Designing a minibinder for a chalcone isomerase domain protein

The target was a chalcone isomerase domain-containing protein from Burkholderiales.

Target sequence: MGAAGMGLAMSGLVGEAWAAKARSELPVPPEVAQNLAQARLQGDSRFRHYGFHVYDAQLWVPPGFEAGRVFSQPFALSLVYARSLKARDIAERSIDEMRRQATLGEAEAQRWLQAMNTAFADVRSGDRLTGLHQVNLGASFFLNGQATRVIDDPRFATLFFGIWLSPATSAPALRRDLLGA

Starting binder sequence: QSKAEILKEQLKRMKRQLKIMEERTERRRRRRRRNGDDDDDDDDEDEEEDDELDKLFFQFVFLKEQLDQMQKQ

Here is the predicted structure of the unmutated complex.
Amino acid sequence: MGAAGMGLAMSGLVGEAWAAKARSELPVPPEVAQNLAQARLQGDSRFRHYGFHVYDAQLWVPPGFEAGRVFSQPFALSLVYARSLKARDIAERSIDEMRRQATLGEAEAQRWLQAMNTAFADVRSGDRLTGLHQVNLGASFFLNGQATRVIDDPRFATLFFGIWLSPATSAPALRRDLLGA
Amino acid sequence: QSKAEILKEQLKRMKRQLKIMEERTERRRRRRRRNGDDDDDDDDEDEEEDDELDKLFFQFVFLKEQLDQMQKQ
Repeated sequence: MGAAGMGLAMSGLVGEAWAAKARSELPVPPEVAQNLAQARLQGDSRFRHYGFHVYDAQLWVPPGFEAGRVFSQPFALSLVYARSLKARDIAERSIDEMRRQATLGEAEAQRWLQAMNTAFADVRSGDRLTGLHQVNLGASFFLNGQATRVIDDPRFATLFFGIWLSPATSAPALRRDLLGA
Repeated sequence: QSKAEILKEQLKRMKRQLKIMEERTERRRRRRRRNGDDDDDDDDEDEEEDDELDKLFFQFVFLKEQLDQMQKQ
């Protein structure tokens, strides 16, 4: 049962109204401020699944960020969970969502699943899980501001952040909110 | 009454229960923000309620996905 996948990009939810009104008032997470110079909020969205709040998402970007070429630029994606989720379940759902973008070999998927299990701690309601995209290097992860793991694999990083930011996302409204469209 | 109709009724009741529990959680979080973190909030009752909410949510999602599969076929 893919219960953890419910915490990642699922279709059918919209958070546009509150996101537009509150955008400039959101505090920058400490790990974003420390790792992304002059970080600015590009967009944010309240993700709901079947009408229930799962997390709030924020996309933080440097000055000069271009939404048309997301993956050639640094950025940070920060999720504040409204639910308790197991790291394993988040990781398994992430693999499913990455497969929407590309064919994954079984060995590759298992390697990434294991890496994500150490990069993602079990989350509880209110916990913040932040991913930092580092161009041509990989992804760095933080739980409540504490570094957990670097996954030094650019292909992983592109497909992982593509869960929210790729045109193939299962949640196009969430993508639009995050990119500011 | 078909299996799908019975499941729809069950999901409706579960959704109503989830909305009630979610509203309680939101009120609790608003009270915490107003009072700050100077209160000791190791309230086992609050943690158990959050766990129950999450369990019911996952059960709801599981059954809803089952219903969606049945209606595709």

The structures and binding effects described here, however plausible, were computed rather than measured.

Trial 1 made the swap F58->W in the binder's second helix. The starting design had no reliable placement on the target, so F58 had no contacts to assign. Computed binding went up sharply, and this design became the incumbent, the base for further swaps. W58 lay against target V54, R83 and L85 and hydrogen-bonded to the backbone of target S84. Tryptophan offers a broader ring system than phenylalanine plus an NH donor, which probably helped fix the helix in place.

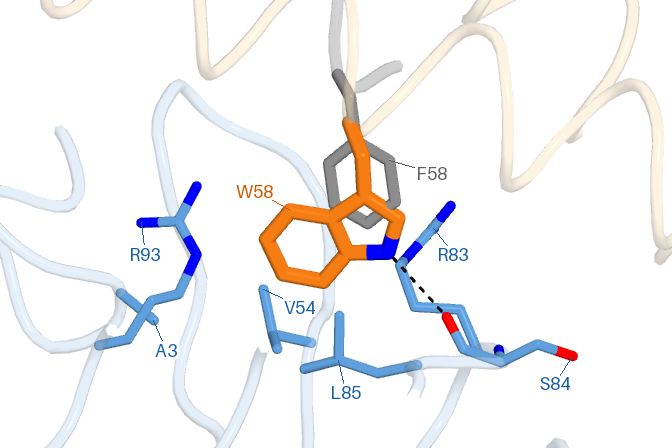
F58->W, with the old side chain in gray, the new one in orange and target residues, including V54, R83, S84 and L85, in blue. The close-ups each come from a single predicted structure, whose polar contacts are dashed; the text follows the consensus of the predictions, so the two can differ.

Trial 2 combined E22->D in the first helix with V61->Q and K72->R in the second. E22 had formed a salt bridge with target R83, V61 had rested on target H49 and Y50, and K72 had no lasting partner. The design ranked far lower and no longer docked convincingly. A polar glutamine may have suited the target's rings poorly, though no swap was tested alone.

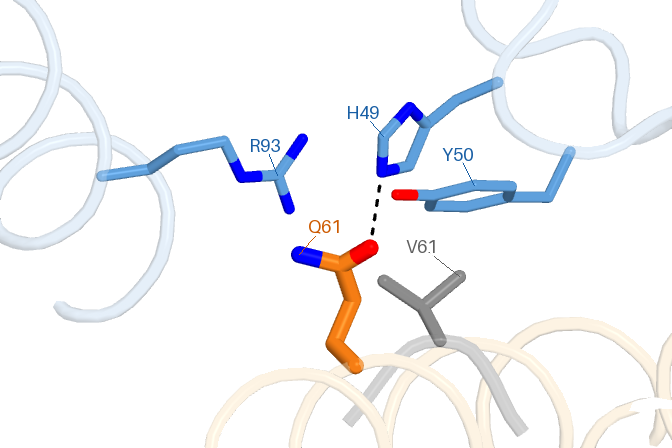
V61->Q beside target H49, Y50 and R93.

Trial 3 paired W58->D, at the tryptophan lying on target V54, R83 and L85, with Q69->I, at a position without steady contacts. It was predicted to bind worse. Neither new residue engaged the target, and binder F57, E65 and D68 lost contacts with target V54, H49 and Y50, respectively. Aspartate can neither cover that surface nor donate tryptophan's hydrogen bond, which likely loosened the helix's hold.

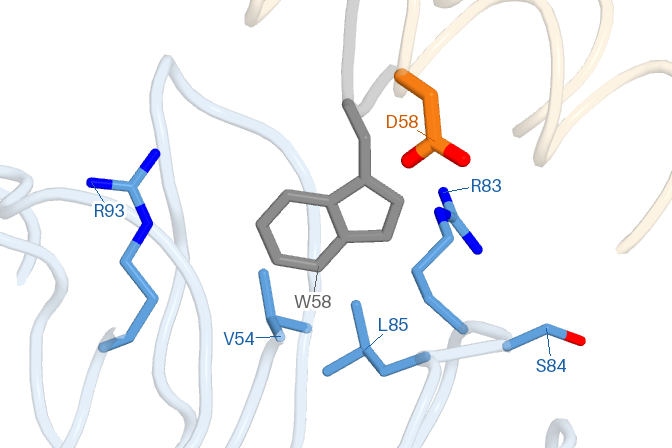
W58->D near target V54, R83, S84 and L85.

Trial 4 introduced R29->S, F57->Y and F60->I. In the first helix, R29 had only grazed target A82 and S125. In the second, F57 had pressed against target F52, V54 and R83, and F60 against target Y50. Computed binding fell steeply, leaving no dependable binding geometry. Altering both phenylalanines may have disturbed the fit around the target's aromatic residues.

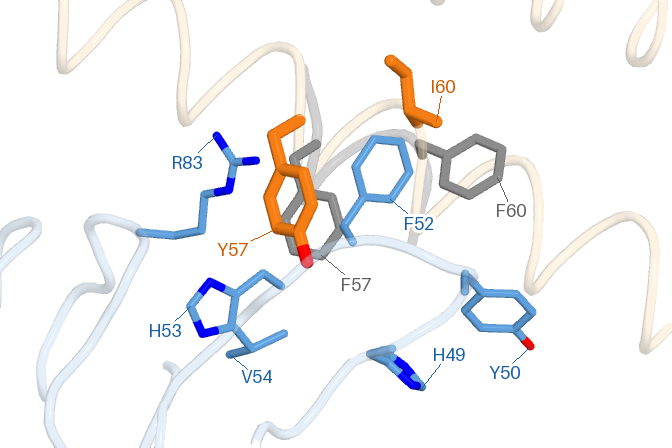
F57->Y and F60->I with target Y50, F52, V54 and R83.

In trial 5, W58->H replaced the tryptophan again, while K64->N replaced a lysine lying along target Y50. The pair underperformed in silico. H58 kept the hydrogen bond to target S84 but lost the packing, and N64 still touched target Y50. Binder D54 also let go of target R83. This suggests that position 58 needed a large ring surface, and that the hydrogen bond was not enough.

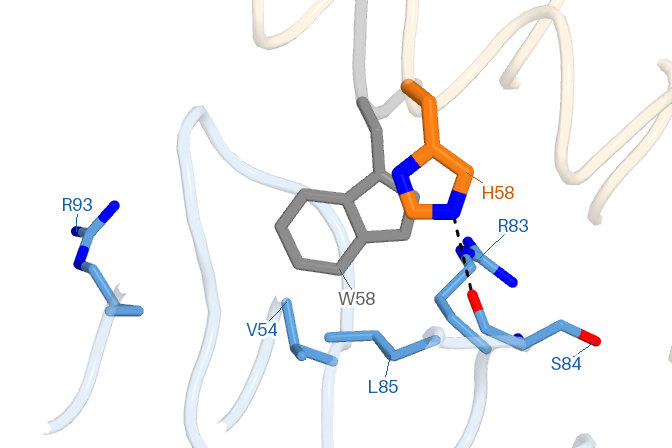
W58->H near target V54, R83, S84 and L85.

Trial 6 tried K19->R and Q69->A. K19, in the first helix, had leaned on target F52, while Q69 had no steady partner. The design ranked about level with the incumbent, which stayed. R19 touched the same ring and A69 remained free. Lysine and arginine both have long hydrocarbon stems, which probably served equally well here.

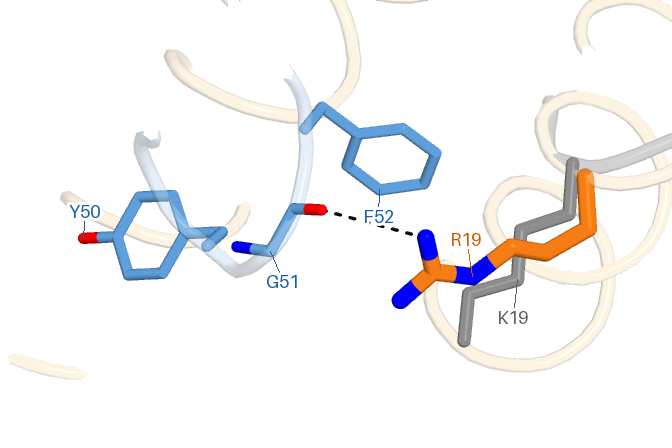
K19->R beside target Y50, G51 and F52.

Trial 7 brought together E22->D, D44->R and V61->G. E22 had paired with target R83, D44 had made no stable contact, and V61 had sat against target H49 and Y50. The swaps were predicted to weaken binding greatly, and the binder's placement became uncertain. Glycine removes valine's packing surface and tends to destabilize helices, making it a plausible but unproven cause.

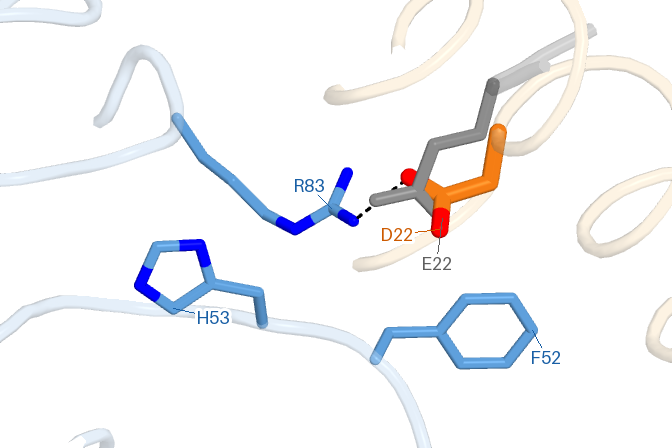
E22->D with target F52, H53 and R83.

Trial 8 made the swaps E22->I, E47->D and F57->I. E22 had bridged to target R83, E47 had brushed target R124, and F57 had contacted target F52, V54 and R83. Computed binding was essentially unchanged, and the incumbent remained. I22 made no steady contact, D47 formed a salt bridge with target R124, and I57 kept target F52 and R83. The binder also shifted, so that its F60 and V61 met target F52 in place of its K15, L18 and K19. Gains and losses apparently cancelled.

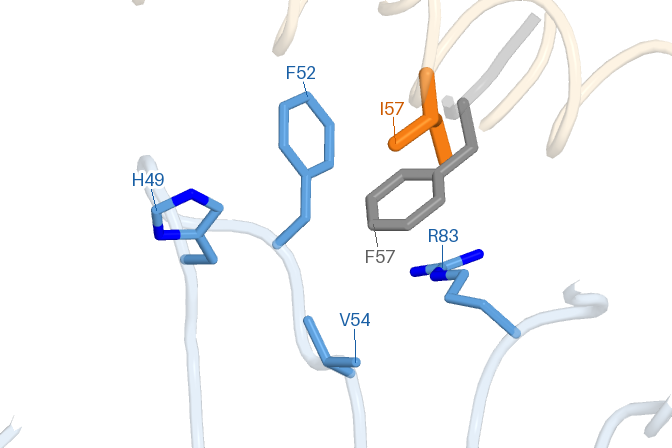
F57->I among target H49, F52, V54 and R83.

Trial 9 changed the second helix with D54->E, F60->N and D68->E. Binder D54 had nestled against target R83 and S84, with a salt bridge to the arginine and hydrogen bonds to the serine's backbone and side chain. F60 had packed against target Y50, and D68 had hydrogen-bonded to it. The variant ranked far lower, with no trustworthy docked position. A longer glutamate may have overshot the close polar network, and asparagine may have been a poor substitute for a ring.

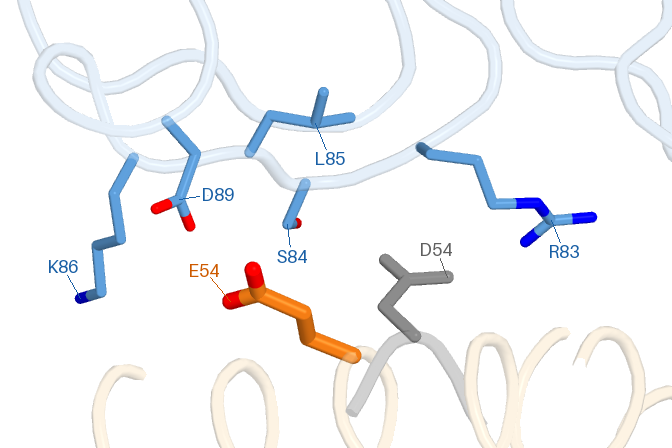
D54->E near target R83, S84, L85 and K86.

Trial 10 tested E52->G alone, at a second-helix residue with no steady target contact. Predicted binding held about steady, and the swap was not kept. The glycine made no lasting contact either, although binder E22 gained one with target F52. This side chain seemed to matter little to the interface.

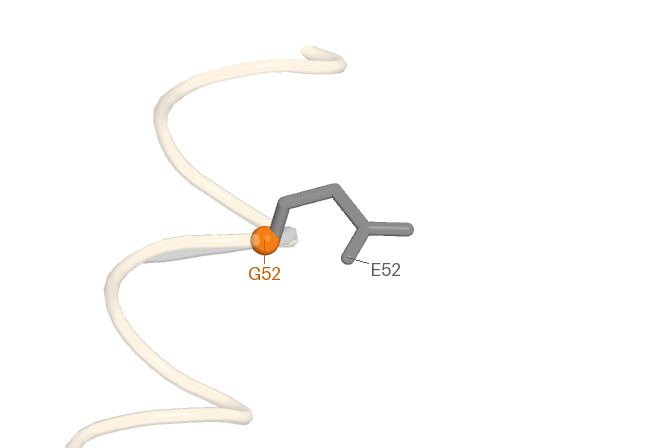
E52->G, with no target residue close enough to be drawn.

Trial 11 joined F60->M with E65->L. Both original residues had touched target Y50, and E65 had also hydrogen-bonded to target H49 and formed a salt bridge with target R93. The design underperformed badly in silico and could not be placed reliably. Leucine cannot make those polar bonds, and methionine lacks a flat ring, so either loss could have contributed.

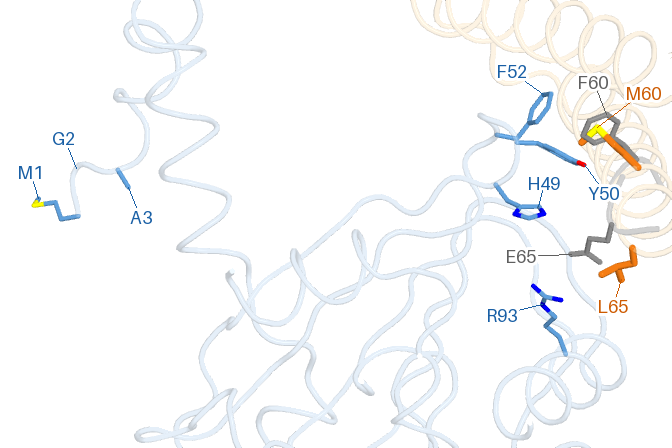
E65->L and F60->M with target H49, Y50, F52 and R93.

Trial 12 combined K15->R and K19->R in the first helix with D50->K in the second. Both lysines had rested on target F52, while D50 had no stable partner. The design was predicted to bind better and became the incumbent. Both arginines stayed on target F52, now joined by binder E22, and R15 added a hydrogen bond to the backbone of target Y50. Binder K50 hydrogen-bonded to the backbone of target A82, despite the like charge of target R83 nearby. Since K19->R had made little difference in trial 6, the new backbone bonds were the likelier source of the gain.

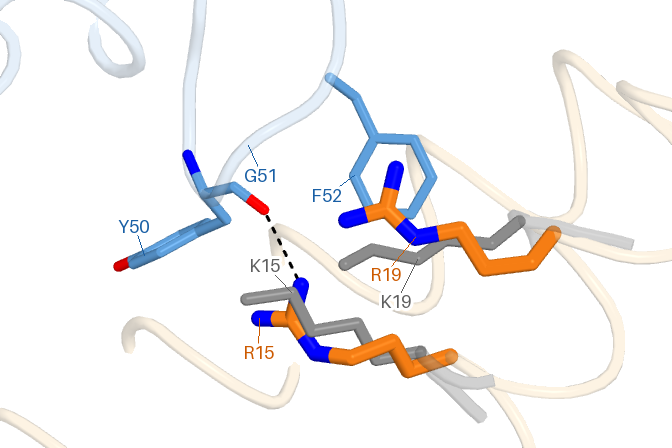
K15->R and K19->R beside target Y50, G51 and F52.

Trial 13 made the single swap K64->I, where lysine had lain along target Y50. The ranking hardly moved, so the incumbent stood. I64 also packed against that tyrosine, but binder E65 lost its packing there and binder D68 its hydrogen bond, while binder E22 left target F52. A more hydrophobic side chain apparently offered no net benefit.

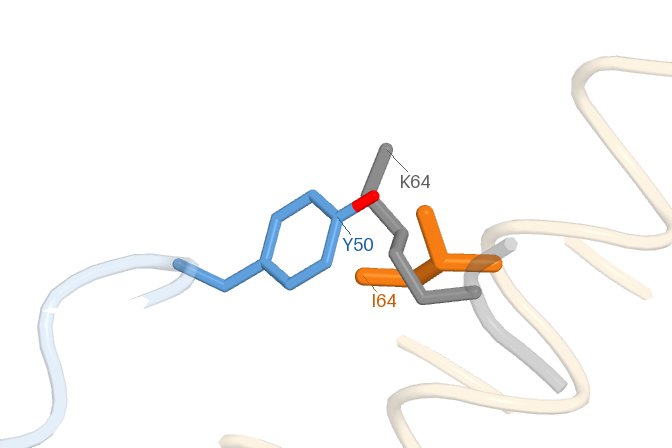
K64->I next to target Y50.

Trial 14 applied E47->D, F57->Y and E65->G. In this incumbent, E47 had a salt bridge with target R124, F57 touched target F52, V54 and R83, and E65 engaged target Y50 and R93. Computed binding went down. Y57 kept the old contacts and added packing and a hydrogen bond with target H49, but D47 and G65 held nothing steadily. Binder D51 also lost its bridge to target R124, and binder W58 slipped off target V54. The missing salt bridges and a flexible glycine in the helix may have outweighed anything tyrosine added.

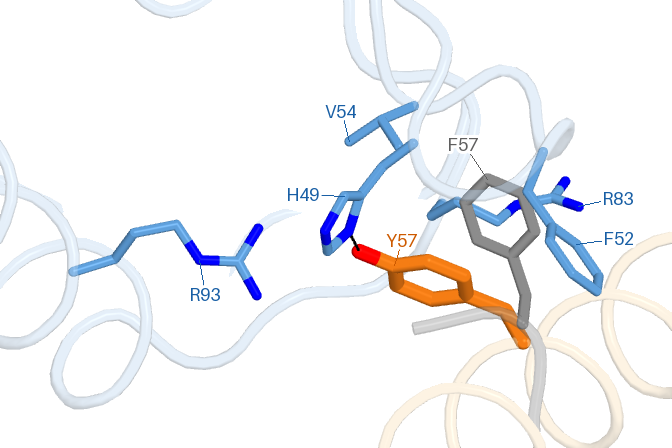
F57->Y among target H49, F52, V54 and R83.

Trial 15 paired L18->F with K50->I. Binder L18 had packed against target F52, and binder K50 had bonded to the backbone of target A82. The design was predicted to bind far worse. F18 reached target F52 and R83, but I50 only skimmed target S125. Binder R19 and E22 came away from target F52, and E22 lost its salt bridge. The larger ring may have crowded out its neighbors, while isoleucine's side chain could not replace the hydrogen bond.

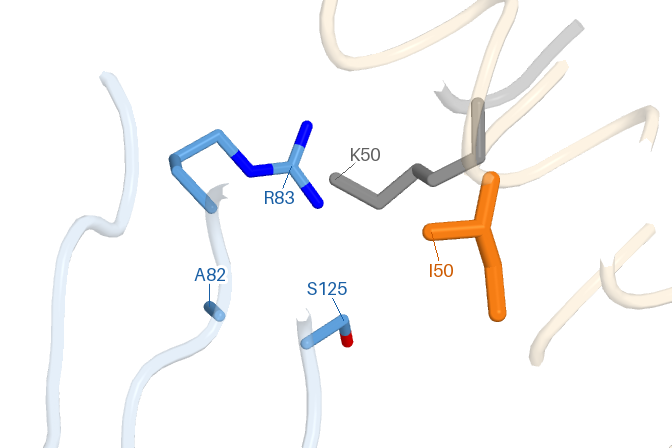
K50->I near target A82, R83 and S125.

Trial 16 shortened side chains with E22->D and K64->A. E22 had touched target F52 and paired with target R83, and K64 had lain on target Y50. The design ranked higher and took over as incumbent. D22 kept the salt bridge, and A64 still touched target Y50, which now hydrogen-bonded to the binder's backbone at A64 and E65. Binder W58 and F60 gained packing on target R83 and F52, respectively. Small, helix-friendly alanine may have let the tyrosine settle closer, though neither swap was isolated. The result also suggests that E22->D was not the main problem in trials 2 and 7.

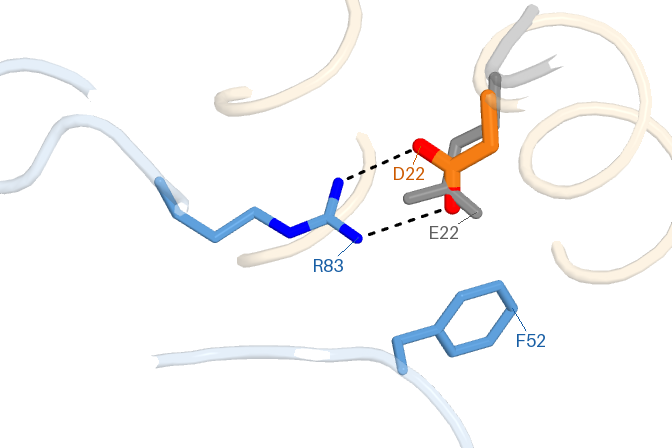
E22->D beside target F52 and R83.

That design was the best overall, carrying K15->R, K19->R, E22->D, D50->K, F58->W and K64->A. It ranked far higher than the start and had a confidently predicted interface.

Final binder sequence: QSKAEILKEQLKRMRRQLRIMDERTERRRRRRRRNGDDDDDDDDEDEEEKDELDKLFWQFVFLAEQLDQMQKQ

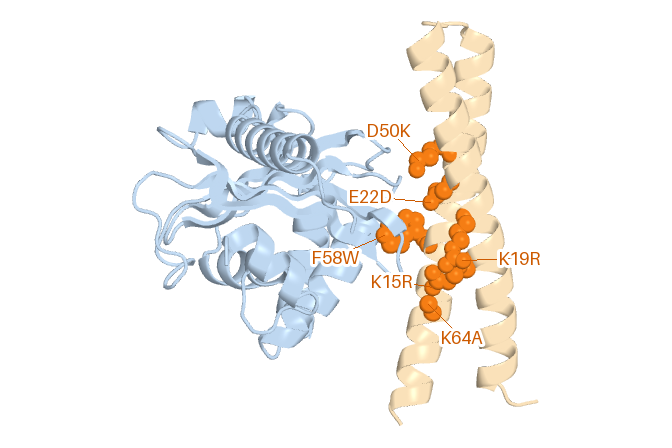
The whole final complex, with the target in pale blue, the binder in pale orange and side chains that differ from the start as orange spheres.

Against this target, the predictions favor a tryptophan at binder position 58, covering target V54, R83 and L85 while bonding to the backbone of S84. It was the only gain traced to a single swap. They also favor hydrophobic side chains around target H49, Y50, F52 and V54, supplied by binder L18, F57, F60 and V61, with the stems of R15 and R19 alongside. Position 57 tolerated isoleucine in one combination, and position 64 accepted lysine or isoleucine, with alanine in the best design.

Around that core, the predictions favor acidic binder residues facing the target's arginines: D54 and the more dispensable D22 toward R83, D51 toward R124, and E65 toward R93. Long hydrogen-bond donors at binder positions 15 and 50 can reach the backbone of the target's loops. The changes to avoid, judging from swaps made in combination, are shrinking binder W58, removing the ring of F60, making V61 polar or tiny, stripping the charge from E65, and possibly lengthening D54, enlarging L18 or making K50 hydrophobic.